Interviewer: The target is an XRE family transcriptional regulator from Beijerinckia, possibly just one domain of it: MIINFPEIDPADRAVGLRVRKWREKRGMSLAELAAALHLTRSEMIRAEDGRAHLSATQLYAATLHLHIPMRLLFEDYEMR

The starting antibody Fv, numbered sequentially along each chain, is: VH: EVQLVESGGGLVQPGKSLKLSCEASGFPFFLNWMHWVRQAPGRGLESVAYIGYGGTKPKYADAVKGRFTVSRDNAKNLLFLQMNILKSEDTAMYYCARLSGTVSYWGQGTMVTVSS VL: DIQMTQSPSSLPASLGDRVTINCQASQDIDGLLNWYQQKPGKAPKLLIYYEKNLADGVPSRFSGSGSGRDSSFTISSLESEDIGSYYCQQDFTLPLTFGPGTKLEIK

Designer: The structures and all effects on binding are computed, so they are plausible estimates rather than measurements.

Interviewer: What happens with heavy Leu31 to Asn and light Asp30 to Ser?

Designer: This variant is a better predicted binder and becomes the template. Heavy position 31, in CDR-H1, only grazes target His65 either way. In CDR-L1, Ser30 keeps the backbone hydrogen bond to target Arg71 and removes a negative charge near target Glu75. Light Tyr50 also gains packing on target His67, and light Phe92 a backbone hydrogen bond to target Arg26. Relief of charge repulsion may help, but the two mutations aren't tested separately.

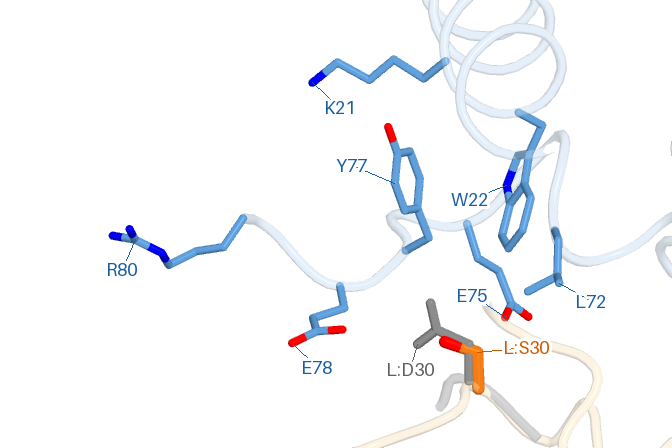
Light Asp30 to Ser near target Glu75 and Tyr77, with the old side chain gray, the new one orange and target residues blue. In every panel, a dashed line is a polar contact in that particular model; the text goes by what most predictions agree on, which may be fewer bonds.

Interviewer: What about light Ser30 to Glu with light Phe92 to Tyr?

Designer: Predicted binding is about the same, so the template stays. Glu30 keeps the bond to target Arg71 and adds salt bridges to target Arg18 and Lys21. In CDR-L3, Tyr92 packs on target Trp22 and Lys25 as Phe did, but the bond to Arg26 goes, as does light Tyr50's packing on His67. Exposed salt bridges often gain little because water competes for the charges, which may apply here.

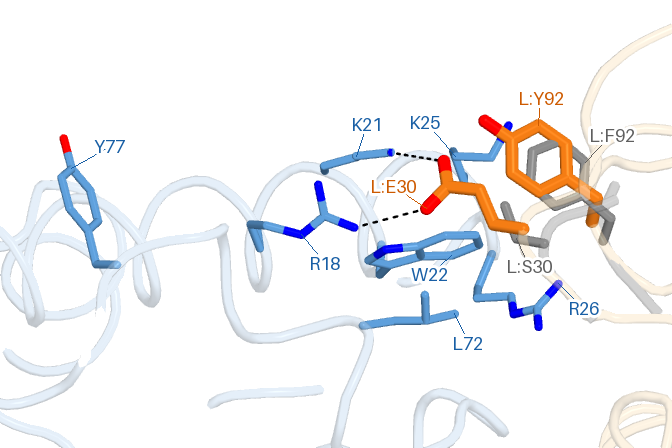
Light Ser30 to Glu and Phe92 to Tyr, with target Arg18, Lys21, Trp22 and Lys25.

Interviewer: And heavy Thr56 to Tyr with light Tyr50 to Leu?

Designer: Predicted binding is much weaker, and the pair is dropped. In the template, heavy Thr56 hydrogen-bonds to target Glu32. Light Tyr50, in CDR-L2, lies against the target's His67, Ile68 and Pro69 loop and hydrogen-bonds to its backbone. Leu has neither the ring nor the hydroxyl for that job, and Tyr may be too bulky at heavy 56. The variant has no reliable modelled placement, so these are inferences from the old contacts.

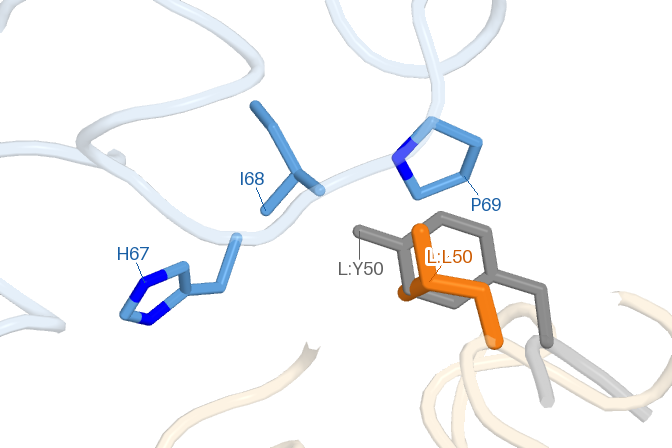
Light Tyr50 to Leu beside target His67, Ile68 and Pro69.

Interviewer: What does light Phe92 to Tyr do alone?

Designer: It is predicted to be neutral and isn't kept. The ring still rests on target Trp22 and Lys25, though the backbone bond to Arg26 is again missing. Either aromatic seems to suit this surface.

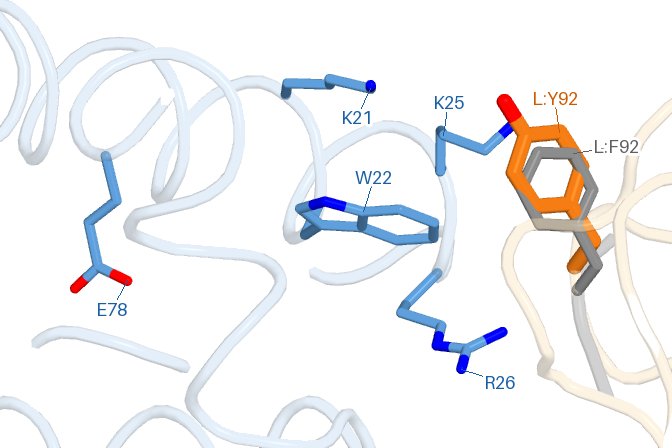
Light Phe92 to Tyr, with target Trp22, Lys25 and Arg26.

Interviewer: Suppose that mutation comes with heavy Trp33 to Tyr, heavy Ser100 to Met and light Asp91 to Glu?

Designer: The combination is predicted to be beneficial and becomes the template. Heavy Tyr33 trades Trp's packing on target Arg26, Met28, Leu66 and His67 for a hydrogen bond to the Arg26 backbone. In CDR-H3, Met100 reaches both Arg26 and His67, where Ser touched only His67. Light Glu91 keeps its backbone bond to Arg26 but lacks Asp's salt bridge. Light Tyr92 preserves Phe's contacts, while light Tyr50 loses its His67 packing. A closer fit around Arg26 is a possible explanation, but no single mutation can take the credit.

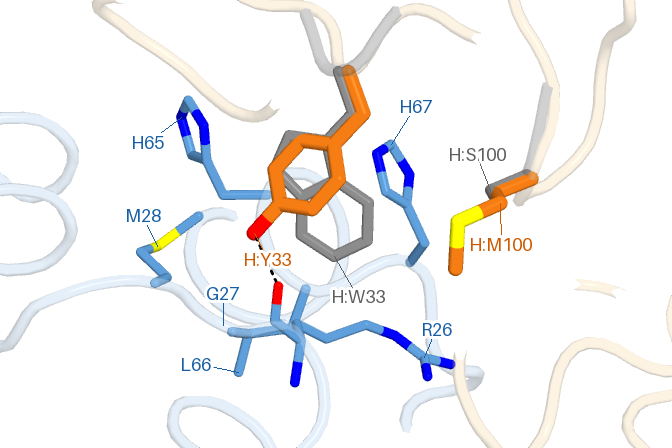
Heavy Trp33 to Tyr and Ser100 to Met, with target Arg26, Met28, Leu66 and His67.

Interviewer: How does heavy Lys57 to Asn fare?

Designer: Predicted binding is stronger, and this is the new template. Lys57, in CDR-H2, had no lasting contact, whereas Asn hydrogen-bonds to the backbone of target Gly27. Heavy Gly54 also gains a backbone bond to target Glu32, though light Thr93 loses its bond to target Lys25. A short amide probably suits this exposed loop backbone better than a long, mobile Lys.

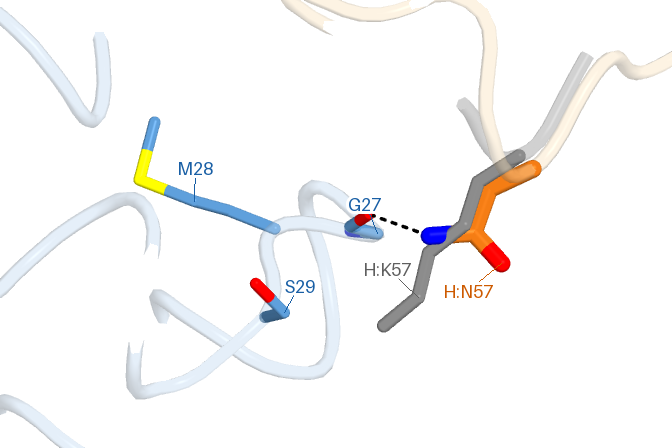
Heavy Lys57 to Asn near target Gly27, Met28 and Ser29.

Interviewer: And heavy Val103 to Leu?

Designer: Predicted binding is essentially unchanged, so Val stays. Neither side chain at this CDR-H3 position holds a contact with the target, which probably explains the indifference.

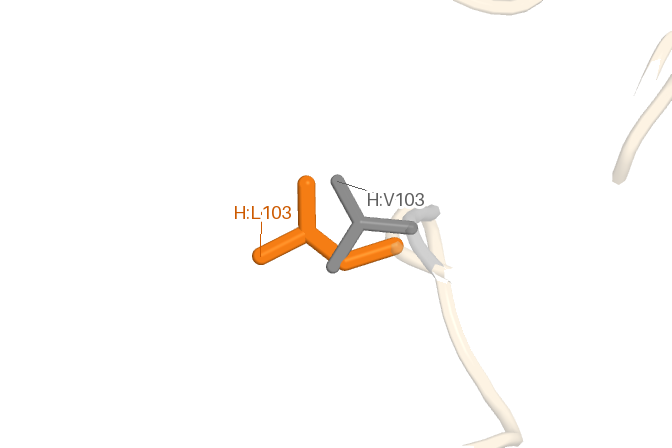
Heavy Val103 to Leu, with no target residue near enough to draw.

Interviewer: In the light chain, what comes of Ser30 to Trp, Gly31 to Tyr, Leu32 to Met and Thr93 to Asn?

Designer: That variant is a far poorer predicted binder and is set aside. Trp30 gives up the Arg71 bond and lies on the target's tail, from Tyr77 to Arg80. Where Gly barely reached Arg71, Tyr31 bonds to it and packs on it, Pro69 and Leu72. Met32 keeps Leu's contacts with target Trp22, Pro69 and Leu72, and Asn93 bonds to target Lys25. However, heavy Gly54 loses its bond to Glu32, and light Tyr50 its bond to the Ile68 backbone. The added bulk may shift the whole antibody, so new contacts need not mean a better fit.

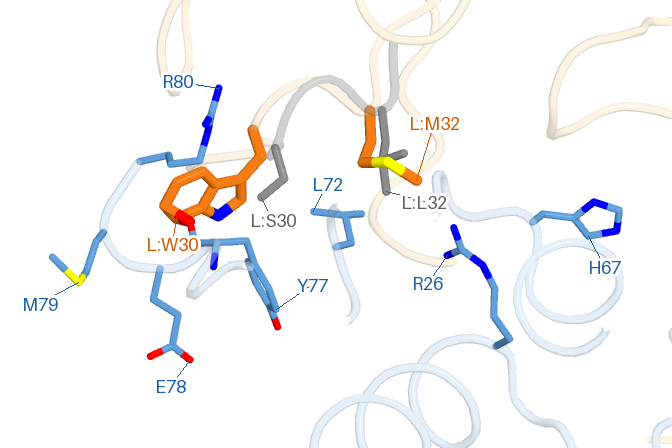
Light Leu32 to Met and Ser30 to Trp, with target Leu72 and Tyr77 through Arg80.

Interviewer: What about heavy Tyr53 to Asn with light Leu94 to Tyr?

Designer: These are predicted to be strongly deleterious, and the template stands. Heavy Tyr53 packs on target Met28 and His65 and hydrogen-bonds to His65, while the shorter Asn holds no contact. Light Leu94 rests against target Arg26, but Tyr there only brushes Lys25. Heavy Gly54's bond to Glu32 goes too. Both mutations remove packing, so either could be responsible.

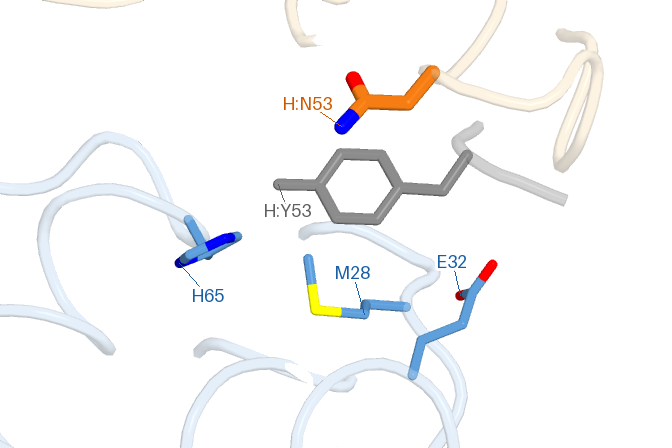
Heavy Tyr53 to Asn, with target Met28, Glu32 and His65.

Interviewer: And light Tyr92 to Ala?

Designer: Predicted binding is weaker, so Tyr stays. Ala hardly reaches target Trp22 and Lys25, and the backbone bond to Arg26 disappears. Since Phe and Tyr behave alike, the ring is probably what matters, covering the indole and the greasy stem of the lysine.

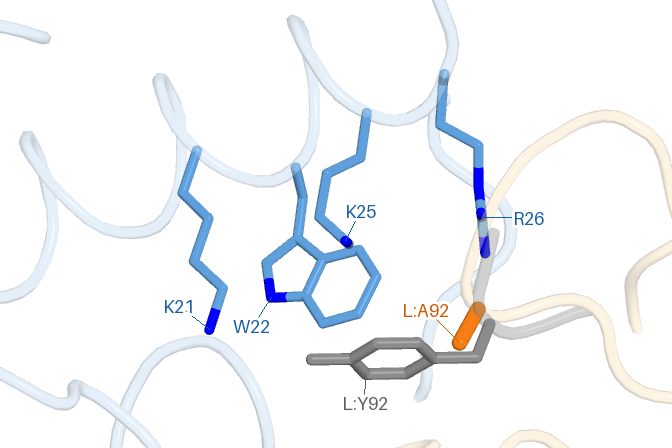
Light Tyr92 to Ala, with target Trp22, Lys25 and Arg26.

Interviewer: What follows from heavy Thr56 to Arg with light Leu32 to Tyr?

Designer: It is a much poorer predicted binder and isn't adopted. In this template heavy Thr56 only skims target Glu32, while light Leu32 sits against target Trp22, Pro69 and Leu72. Tyr could overfill that hydrophobic patch. Arg might be expected to pair with Glu32, but the complex is too uncertain to show new contacts or assign blame.

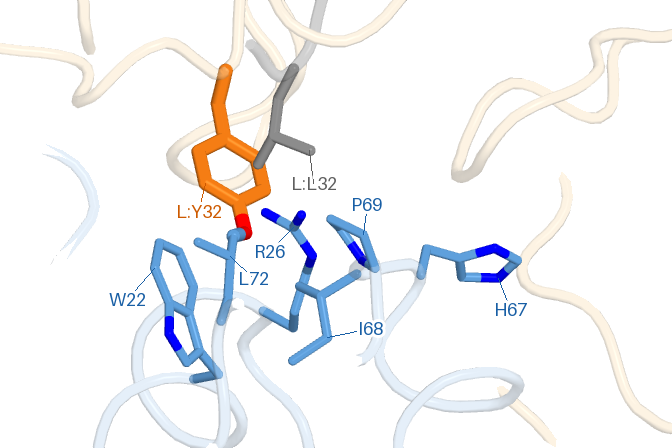
Light Leu32 to Tyr, with target Trp22, Pro69 and Leu72.

Interviewer: How about heavy Tyr53 to Lys with light Ser30 to Phe?

Designer: The pair is predicted to be deleterious and is left behind. Lys53 still hydrogen-bonds to target His65 but loses the ring's packing on Met28 and His65. Phe30 retains the Arg71 bond and adds packing on target Tyr77. Heavy Gly54's bond to Glu32 and light Leu94's contact with Arg26 both vanish. This suggests that a hydrogen bond alone can't replace Tyr53, though Phe30 may share the cost.

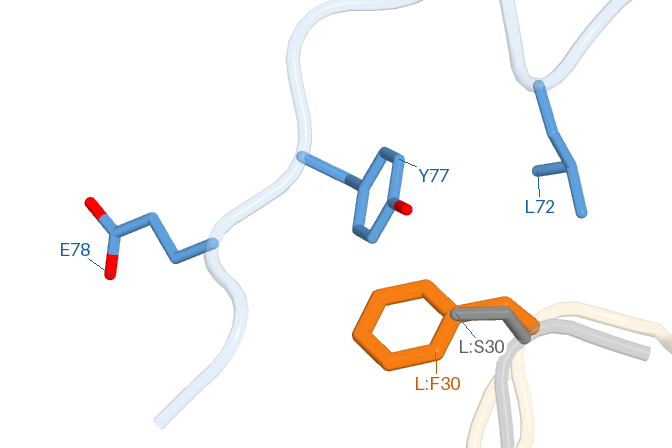
Light Ser30 to Phe near target Leu72, Tyr77 and Glu78.

Interviewer: And light Ser30 to Ala with light Leu32 to Asn?

Designer: Predicted binding is far weaker, and neither is kept. No dependable arrangement of the complex emerges. Ser30 bonds to target Arg71 through its backbone, which Ala could also do. I therefore suspect Asn32, which would put a polar amide against the nonpolar Trp22, Pro69 and Leu72.

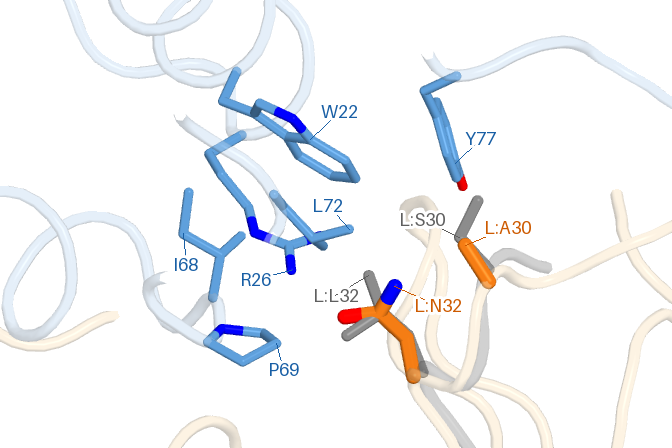
Light Leu32 to Asn and Ser30 to Ala, with target Trp22, Pro69, Leu72 and Tyr77.

Interviewer: What happens with heavy Met100 to Arg and light Thr93 to Arg?

Designer: The effect is predicted to be heavily deleterious, so the template holds. Arg100 still packs on target His67 but loses Met's contact with Arg26. Arg93, like Thr, only grazes the target, and heavy Gly54 loses its Glu32 bond. Both mutations bring positive charge toward target Arg26, so repulsion is a plausible cause.

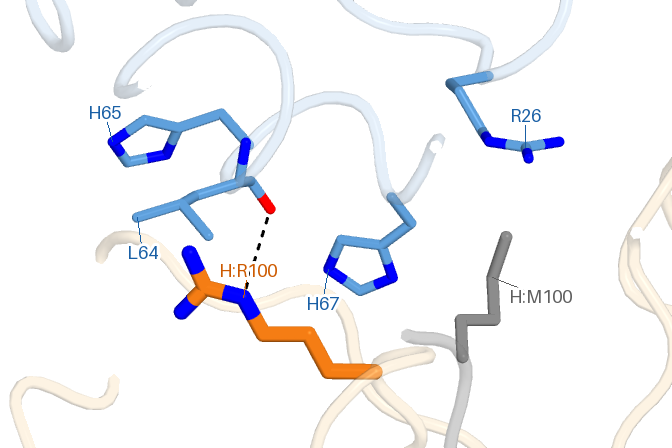
Heavy Met100 to Arg, with target Arg26 and His67.

Interviewer: And heavy Gly54 to Thr with light Leu32 to Ile?

Designer: This is a poorer predicted binder and isn't carried forward. Thr54 packs on and hydrogen-bonds to target Glu32, replacing Gly's backbone bond. Ile32 keeps target Trp22 and Leu72 but misses Pro69. Both new residues branch close to the backbone, which could spoil the fit in either loop.

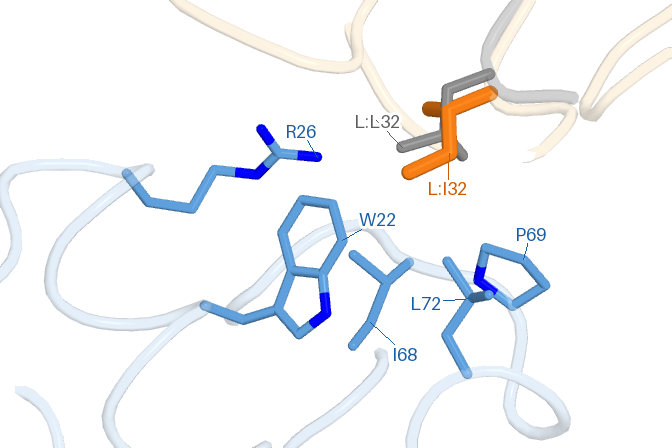
Light Leu32 to Ile, with target Trp22, Pro69 and Leu72.

Interviewer: What about heavy Tyr50 to Lys, heavy Tyr53 to Asn, light Tyr50 to His and light Tyr92 to Gly?

Designer: Predicted binding is weaker, and the template remains. Heavy Lys50 loses Tyr's bond to the target's Arg26 backbone, and Asn53 again holds no contact. Light His50 keeps only the Pro69 packing, and Gly92 scarcely meets Trp22, Lys25 or Arg26. Heavy Tyr33 loses Met28, and heavy Gly54 loses Glu32. Light Ser30 swaps its Arg71 bond for packing on Trp22, while light Glu51 picks up target Tyr77. Losing the rings probably costs the most, though the contacts don't explain why the drop isn't larger.

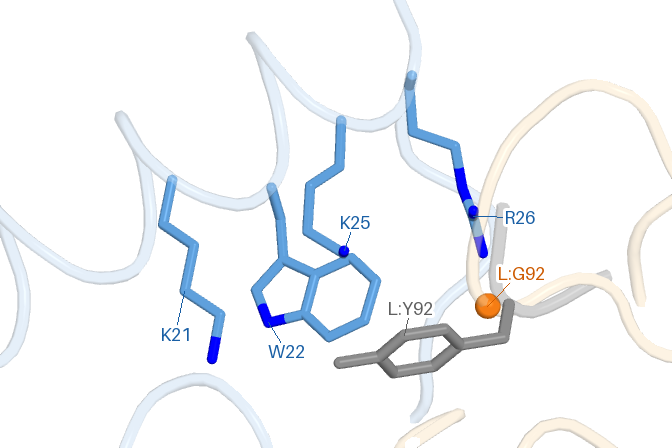
Light Tyr92 to Gly, with target Trp22, Lys25 and Arg26.

Interviewer: Which design is best overall?

Designer: The template carrying heavy Asn31, Tyr33, Asn57 and Met100 with light Ser30, Glu91 and Tyr92. It is a much better predicted binder than the start, with a moderately confident interface. Its sequence is: VH: EVQLVESGGGLVQPGKSLKLSCEASGFPFFNNYMHWVRQAPGRGLESVAYIGYGGTNPKYADAVKGRFTVSRDNAKNLLFLQMNILKSEDTAMYYCARLMGTVSYWGQGTMVTVSS VL: DIQMTQSPSSLPASLGDRVTINCQASQDISGLLNWYQQKPGKAPKLLIYYEKNLADGVPSRFSGSGSGRDSSFTISSLESEDIGSYYCQQEYTLPLTFGPGTKLEIK

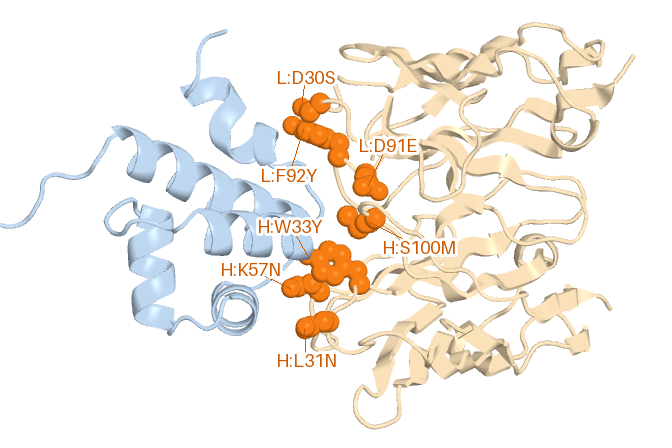
The whole final complex, with the target pale blue, the binder pale orange and side chains that differ from the start as orange spheres.

Interviewer: So what does this target want from a binder?

Designer: The predictions favor surrounding target Arg26, with packing from heavy Tyr33, heavy Met100 and light Leu94, and hydrogen bonds from heavy Tyr50 and the backbones of light 91 and 92. They favor an aromatic ring at light 92 over Trp22 and Lys25, and a short amide at heavy 57 for the Gly27 backbone.

Other preferences are less certain, because they come from combined mutations. Light Leu32 suits the Trp22, Pro69 and Leu72 patch. Tyrosines at heavy 53 and light 50 supply both packing and hydrogen bonds, to His65 and the His67 loop respectively. Small residues serve at light 30 and heavy 54, where the backbone does the bonding.

The predictions argue against stripping those rings, crowding CDR-L1, changing the shape or polarity of light 32, and adding positive charge near Arg26.